# Fitting a minibinder to an SseB N-terminal domain protein

The site on this target, an SseB protein N-terminal domain-containing protein from Beutenbergiaceae, posed a mixed chemical problem. Its helices and strands presented nonpolar side chains among acidic, basic and neutral polar groups, which need partners when a binder displaces their water.

Target sequence: MTHEPEVDTAPGGAAPADAAPDDSAPDDSAQEAHLAAWRAAFAQERWFVIARGYGDQMTPFAVESDGQGVITVFTTPERARVFGVASGLPEEEAGTLIALPRESAVAYLVQFAEDGVDAVVLDPGVSDSAVLLAALPHVEQLSLREAEGPSSD

Starting binder, a helical minibinder of 92 residues: SKEKEKRIKEVKEKLKILENVKNREEMVKAFKEAVEALRKLKGLGPSKEELEEILKMYEKAKKKARKISDSPAYISMLSNSFMIVLMNLMTQ

A model of the two together, with the target as the first chain:
């Protein structure tokens, strides 16, 4: 009776799938969705981070994942406020933002790589697209490249 | 060309390390080092064949890394980082 499932494995496709569509398809689809989210973010005029600290020691709000800091970045002030409150910040603090012009946002963020921050997450709770800070300049370059329009033909 | 060959070897070395990591901490470190090594190919003109070989090695290493971690979101972040850098290099 239980060897009837062998039909699913007997075609050779059950155990030794030489083309494992699940490995390829879920990863490819997720990467396209993440890239689309970053392209949309780089189309904005500004990014927002929740400000922590005071004066010239203001830093972006970061969460901890696996002992590493992850900076949270938002495409709208409302997304920042919602996430900050959900993370336990008082409403006033969740609404205290640094607005980053798009053209300088990457340079601002990558400076924190030496402070125990390894990654950035875009719109947590919405897109949840995250990358290592080391990759962020390439994310920017790739995201902006498609804005060049068609070739000169 | 000599610098390019050096950097390609470094990427492949980091991917072999990633393929053989035994725990999450080793995986995270090896993955970050692989991304760093890959980004150093910017401007060196790696060939399509060289980048396709790197992609093949990456896919093998990624399968092994998935077996170690129960956190799909964290693996996705590491995978996203490597693939975006690789795609950026392929379109240059």
């Amino acid at each position: 009776m239980t060897h009837e499932p062998e039909v699913d494995t007997a075609p050779g496709g059950a155990a030794p799938a030489d083309a494992a569509p699940d490995d390829s398809a879920p990863d490819d689809s997720a990467q396209e969705a993440h890239l689309a989210a970053w392209r949309a973010a780089f189309a904005q005029e500004r990014w927002f981070v929740i400000a922590r600290g005071y004066g010239d020691q203001m830093t972006p709000f970061a969460v901890e994942s696996d002992g590493q800091g992850v900076i949270t970045v938002f495409t709208t002030p409302e997304r920042a406020r919602v996430f900050g409150v959900a993370s336990g910040l008082p409403e006033e603090e969740a609404g205290t933002l640094i607005a980053l012009p798009r053209e300088s946002a990457v340079a601002y963020l990558v400076q924190f790589a030496e402070d125990g921050v390894d990654a950035v997450v875009l719109d947590p709770g919405v897109s949840d697209s995250a990358v290592l800070l080391a990759a962020l300049p390439h994310v920017e370059q790739l995201s902006l490249r498609e804005a060049e329009g068609p070739s000169s033909d | 060309s000599k610098e390019k060959e050096k950097r390609i070897k470094e990427v492949k070395e980091k991917l072999k390390i990633l393929e053989n990591v035994k725990n999450r901490e080793e995986m995270v470190k090896a993955f970050k080092e692989a991304v760093e090594a890959l980004r150093k190919l910017k401007g060196l003109g790696p060939s399509k064949e060289e980048l396709e070989e790197i992609l093949k090695m990456y896919e093998k290493a990624k399968k092994k890394a998935r077996k170690i971690s129960d956190s799909p979101a964290y693996i996705s972040m590491l995978s996203n980082s490597f693939m975006i850098v690789l795609m950026n290099l392929m379109t240059q």

All structures and binding effects here were computed, and none was measured. Every swap was made in the binder, and the starting design served as the first lead.

## 1. Ser81→Gly + Met83→His

Binder Ser81 lay against target Leu132 and hydrogen-bonded to its backbone, while Met83 touched target Gln31. With both swaps, affinity was predicted to fall sharply. No reliable complex emerged. Losing the serine hydroxyl may have mattered, but neither swap was tested alone.

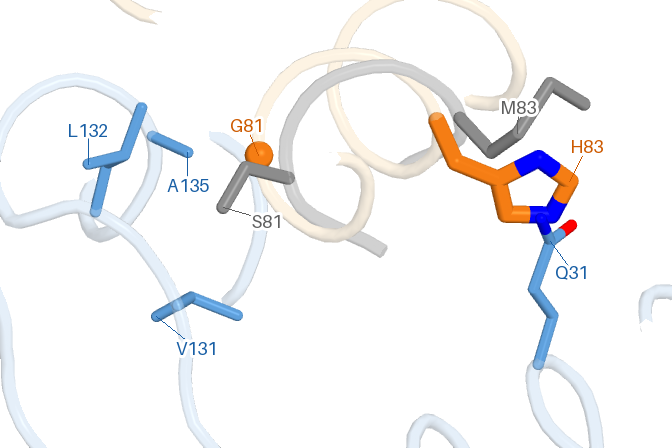
Ser81→Gly + Met83→His overlaid on the lead's pose near target Gln31 and Leu132, with old side chains gray, new ones orange and target residues blue. The close-ups each come from a single predicted structure, whose polar contacts are dashed; the discussion ignores those that don't recur across predictions.

## 2. Met77→Trp

Binder Met77 rested on the target's strand residues Ala119, Ala130, Val131 and Leu132. Following the swap, modelled binding was far worse than the current lead's. The mutant's placement was uncertain; the rigid indole was probably too bulky for this patch.

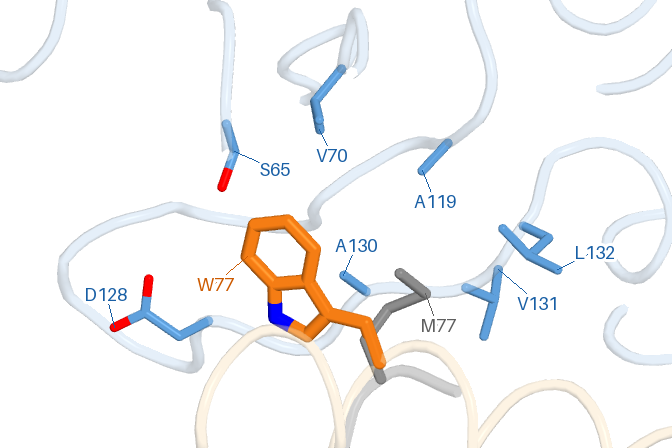
Met77→Trp beside target Ala119, Ala130, Val131 and Leu132.

## 3. Lys32→Ser

Binder Lys32 formed a salt bridge with target Asp118, hydrogen-bonded to Gln68 and leaned on Leu132. Predicted binding deteriorated greatly, leaving no dependable pose. Serine, short and uncharged, presumably could not replace those interactions.

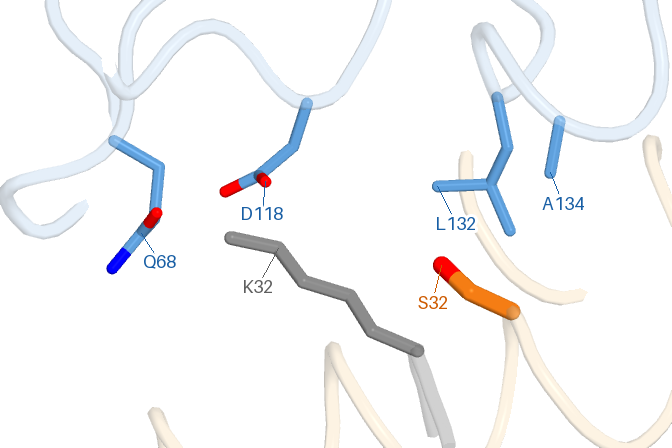
Lys32→Ser with target Gln68, Asp118 and Leu132.

## 4. Val35→Met

Val35, on the binder's second helix, touched target Leu132. With methionine there, affinity was expected to decrease. The longer chain also reached target Ala134 and Ala135, but contacts elsewhere disappeared, including binder Asn80's hydrogen bond to the target's Ala130 backbone. The added bulk may have disturbed the surrounding fit.

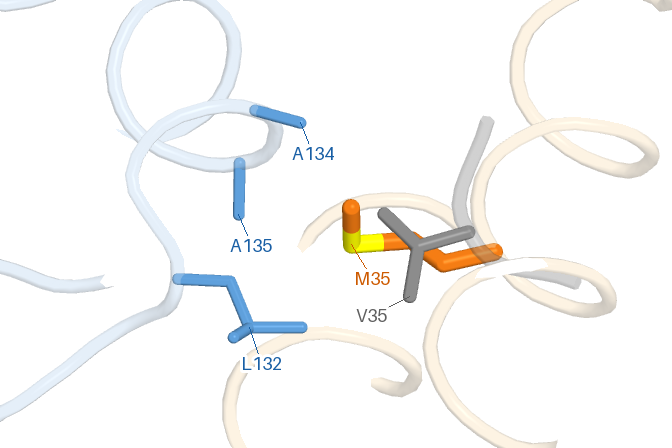
Val35→Met near target Leu132, Ala134 and Ala135.

## 5. Val35→Arg + Met83→Gln

Binder Val35 and Met83 met target Leu132 and Gln31, respectively. This mutant was computed to grip far less tightly and could not be placed reliably. A large charged group beside the leucine was a plausible cause, although the loss of Met83 may have contributed.

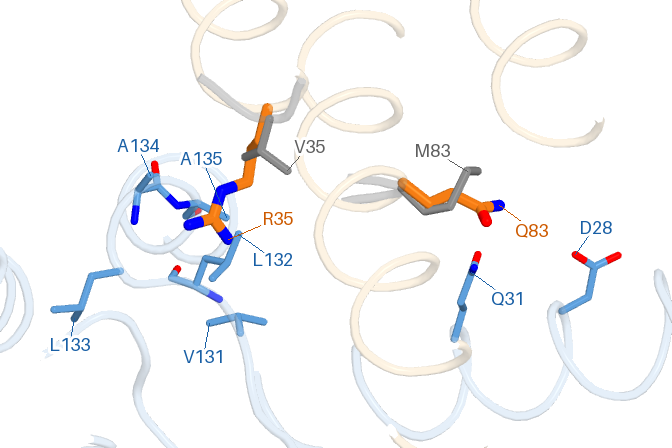
Val35→Arg + Met83→Gln overlaid on the lead's pose near target Gln31 and Leu132.

## 6. Arg66→His

Arg66, on the binder's third helix, formed a salt bridge with target Asp27. The model left interface strength about unchanged, and the lead stayed. Histidine found no lasting partner, while binder Ile84 gained contact with target Leu35, and binder Leu89 with target His138, perhaps compensating.

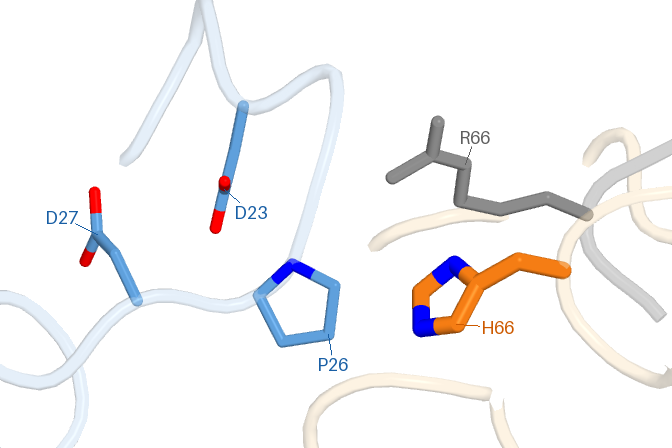
Arg66→His with target Asp23, Pro26 and Asp27.

## 7. Lys32→Val + Arg39→Lys

Binder Lys32 engaged target Gln68, Asp118 and Leu132, and Arg39 lay against target His138. With this pair, predicted affinity dropped steeply. No trustworthy pose remained. Removing Lys32 was the likelier cause, given the serine result, though the Arg39 swap could have added to it.

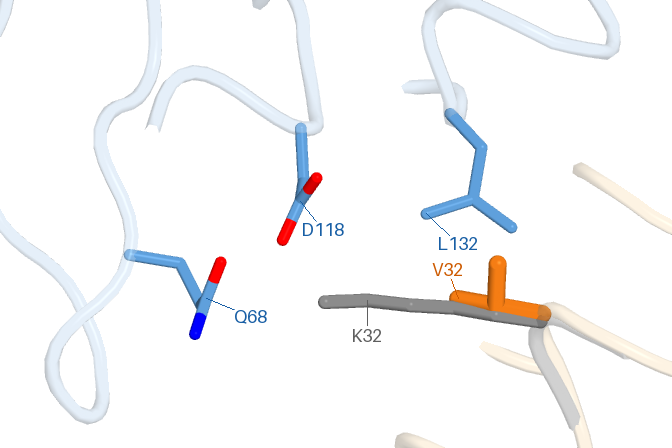
Lys32→Val overlaid on the lead's pose near target Gln68, Asp118 and Leu132.

## 8. Asn88→Asp

Asn88, on the binder's fourth helix, hydrogen-bonded to target His138, Gln141 and Arg145 and touched Leu142. After the swap, the target was predicted to be bound far better, and this mutant became the current lead.

Aspartate kept the His138 and Leu142 contacts, gave up the Gln141 bond and formed a salt bridge with Arg145. Binder Arg39 also gained a hydrogen bond to target His138. Adding a complementary charge without adding bulk probably explained the gain, even though binder Lys42 now sat near the like-charged Arg145.

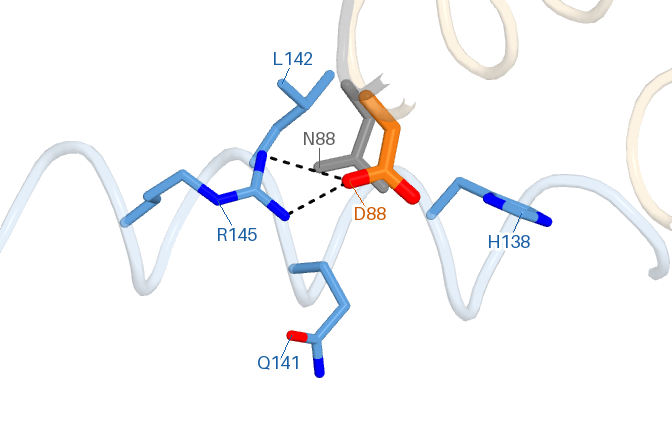
Asn88→Asp among target His138, Gln141, Leu142 and Arg145.

## 9. Tyr74→Leu + Ile75→Phe

Binder Tyr74 touched target Ser65 and Asp66 and hydrogen-bonded to Asp118; Ile75 had no persistent target contact. Computed binding improved, and both swaps joined Asp88 in the current lead.

Leu74 settled against target Asp66 and Gln68, and binder Ser71 gained a hydrogen bond to Asp66, although Met77 lost touch with target Leu132. Phe75 found no regular partner. The smaller leucine may have let the neighbouring binder loop sit better, but the swaps' separate effects were unknown.

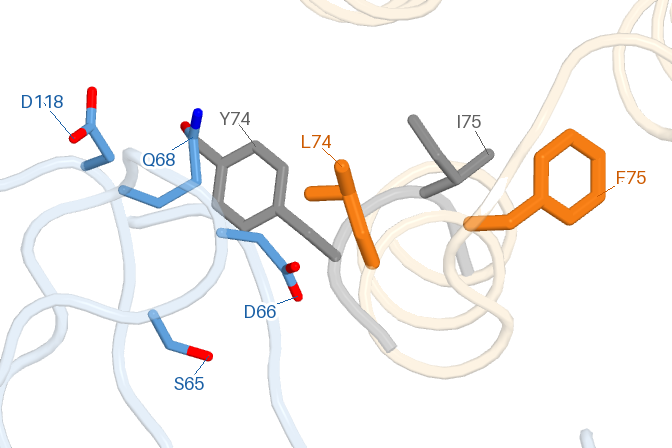
Tyr74→Leu + Ile75→Phe with target Ser65, Asp66, Gln68 and Asp118.

## 10. Lys62→Leu + Met87→Lys

Binder Lys62 paired with target Asp27, and Met87 touched target Leu35 and Leu142. Affinity was expected to stay put, and neither swap was kept. The salt bridge vanished, apparently at little cost, while Lys87 still met Leu142, probably through its hydrocarbon stem.

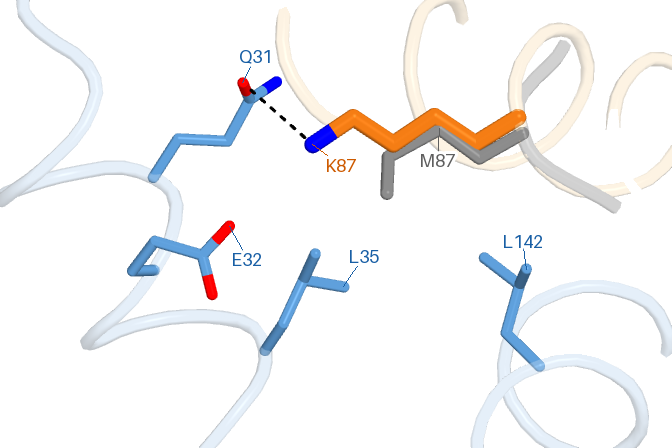
Met87→Lys near target Leu35 and Leu142.

## 11. Met77→Leu + Thr91→Gln

Binder Met77 covered target Ala119, Ala130 and Val131, while Thr91 hydrogen-bonded to target Arg145. The mutant's modelled grip was about as tight, so the lead stood. Leu77 covered the same patch plus Leu132, and Gln91 touched target Leu142 instead of Arg145. Unlike tryptophan, leucine seemed close enough to methionine in size.

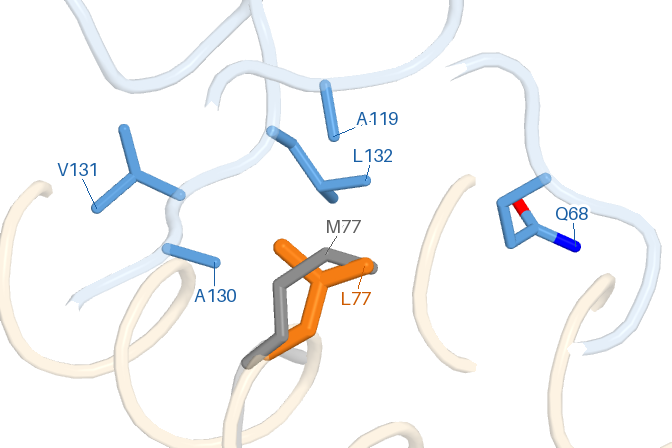
Met77→Leu beside target Ala119, Ala130, Val131 and Leu132.

## 12. Lys63→Arg + Asn80→Gln

Binder Lys63 had no stable target partner, and Asn80 rested on target His34. The model rated the interface about equally strong, and the pair was set aside. Arg63 remained unengaged, while Gln80 extended to target Gln31 as well, without evident benefit.

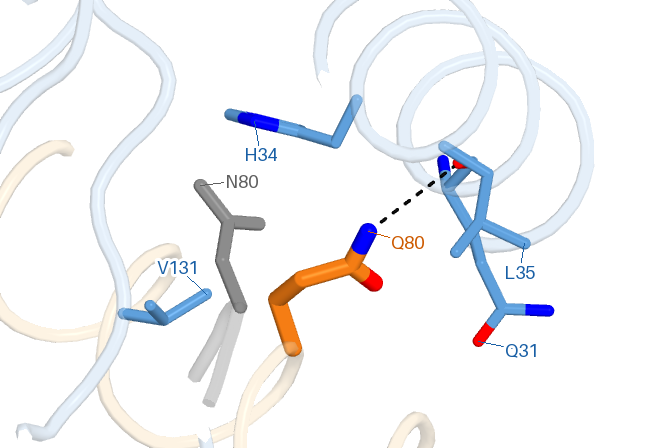
Asn80→Gln near target Gln31 and His34.

## 13. Lys62→Ala + Met87→Leu

In the current lead, Lys62 bridged to target Asp27 and Met87 spanned target Leu35 and Leu142. Predicted affinity held steady, and the lead was retained. Ala62 lost the bridge and Leu87 kept only Leu142, again suggesting that the lost contacts contributed little.

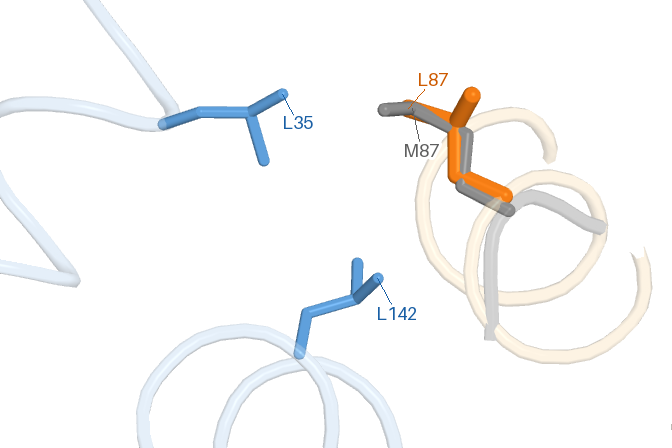
Met87→Leu with target Leu35 and Leu142.

## 14. Arg24→His

Binder Arg24 lay against the target's loop residue Asp66. Following the swap, computed binding roughly matched that of the current lead, which stayed. Histidine made no sustained contact, and binder Met77 regained target Leu132. The arginine appeared dispensable.

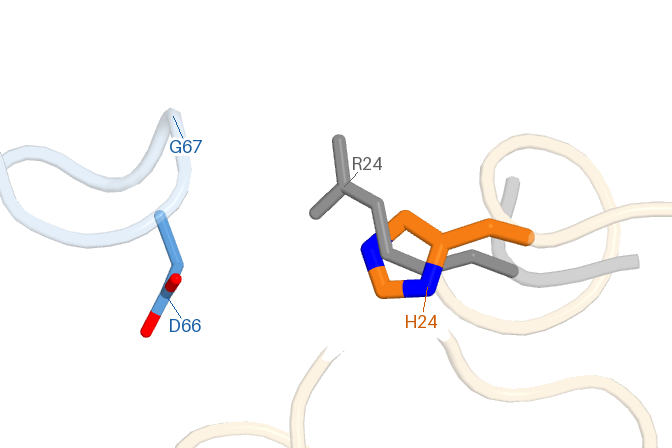
Arg24→His near target Asp66 and Gly67.

## 15. Val35→Pro + Asn80→Phe

Binder Val35 touched target Leu132, and Asn80 touched target His34. Predicted binding remained comparable, and neither swap was adopted. The binder shifted: Pro35 disengaged, Arg39 lost target Ala134, and Phe80 spread across target Gln31, His34, Leu35, Trp38 and Val131. The aromatic packing may have offset those losses.

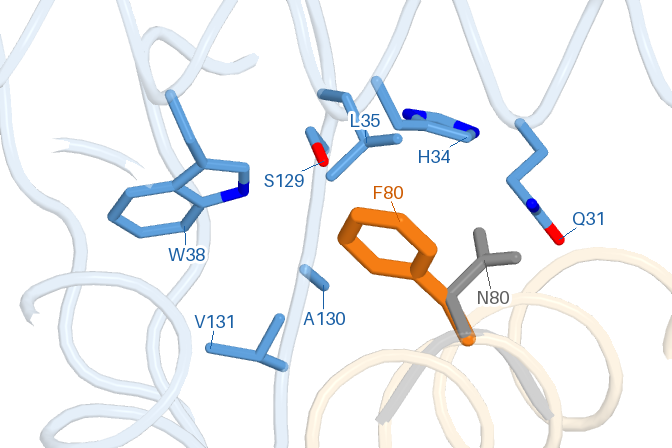
Asn80→Phe among target Gln31, His34, Leu35, Trp38 and Val131.

## 16. Gln92→Tyr

The binder's terminal Gln92 only grazed target Arg145. With tyrosine there, affinity was expected to stay level, leaving the lead unchanged. Tyr92 lay against Arg145, but a contact at a potentially mobile chain end may have been worth little.

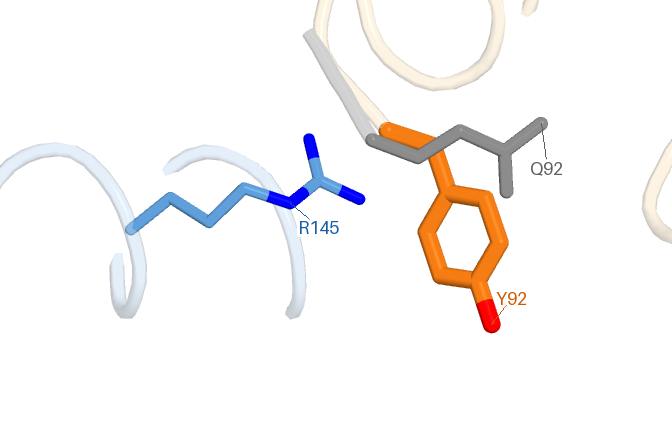
Gln92→Tyr beside target Arg145.

## 17. Val35→Ala + Leu78→Arg

Binder Val35 and Leu78 both pressed on target Leu132. This form was predicted to hold the target far less tightly, and no convincing complex emerged. Thinning the nonpolar cover of Leu132 while bringing a charge beside it was a likely cause, though neither swap was isolated.

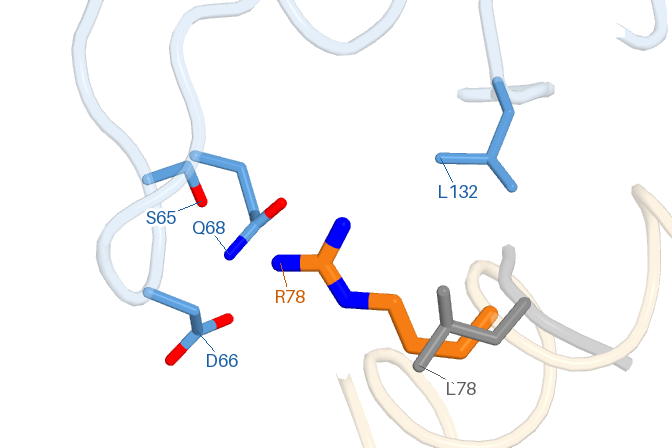
Leu78→Arg overlaid on the lead's pose near target Asp66, Gln68 and Leu132.

## 18. Ser81→Met + Thr91→Arg

Binder Ser81 hydrogen-bonded to the target's Leu132 backbone, and Thr91 to target Arg145. The model indicated a much weaker interface, with no settled pose. Methionine, like glycine earlier, lacked the hydroxyl and may also have crowded the strand, while Arg91 could have repelled Arg145.

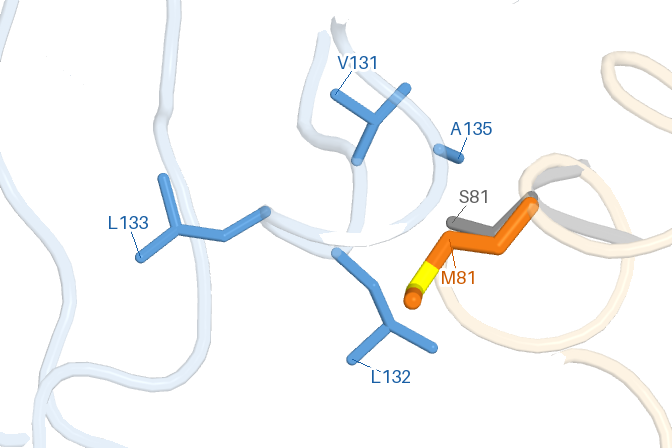
Ser81→Met overlaid on the lead's pose near target Val131, Leu132 and Ala135.

## The resulting design and the target's preferences

The best design was mutant 9, carrying Tyr74→Leu + Ile75→Phe + Asn88→Asp. Its interface was modelled with confidence, and its predicted binding was far better than the starting design's.

Final sequence: SKEKEKRIKEVKEKLKILENVKNREEMVKAFKEAVEALRKLKGLGPSKEELEEILKMYEKAKKKARKISDSPALFSMLSNSFMIVLMDLMTQ

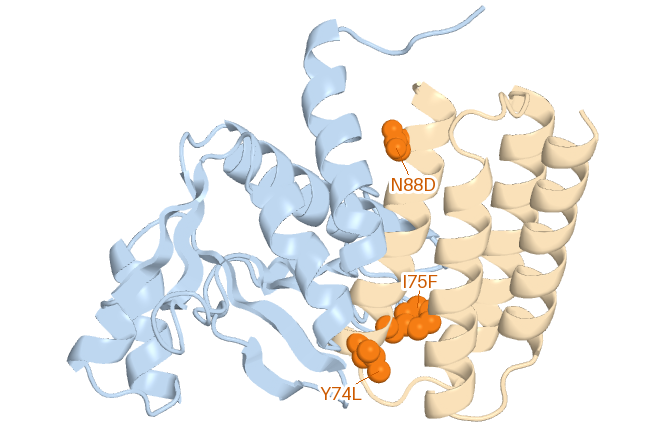
The final complex, with the target pale blue, the binder pale orange and side chains that differ from the start as orange spheres.

The predictions favored a nonpolar centre flanked by matched charges: binder Asp88 facing target Arg145 and His138, and binder Lys32 facing target Asp118 and Gln68. Between them, they favored moderately sized aliphatic side chains around target Leu132, namely binder Val35, Leu78 and methionine or leucine at 77. Paired swaps also pointed to a small hydrogen-bonding serine at binder position 81, and to Leu74 together with Phe75.

Binder positions 24, 62, 63, 66, 80, 87 and 92 tolerated the swaps tried, and extra contacts alone did not ensure a gain. The predictions argued against removing Lys32 or placing tryptophan at 77 or methionine at 35. Less certainly, because the swaps came in pairs, they disfavored replacing Ser81 or Met83 and putting arginine at 35 or 78, beside the target's Leu132.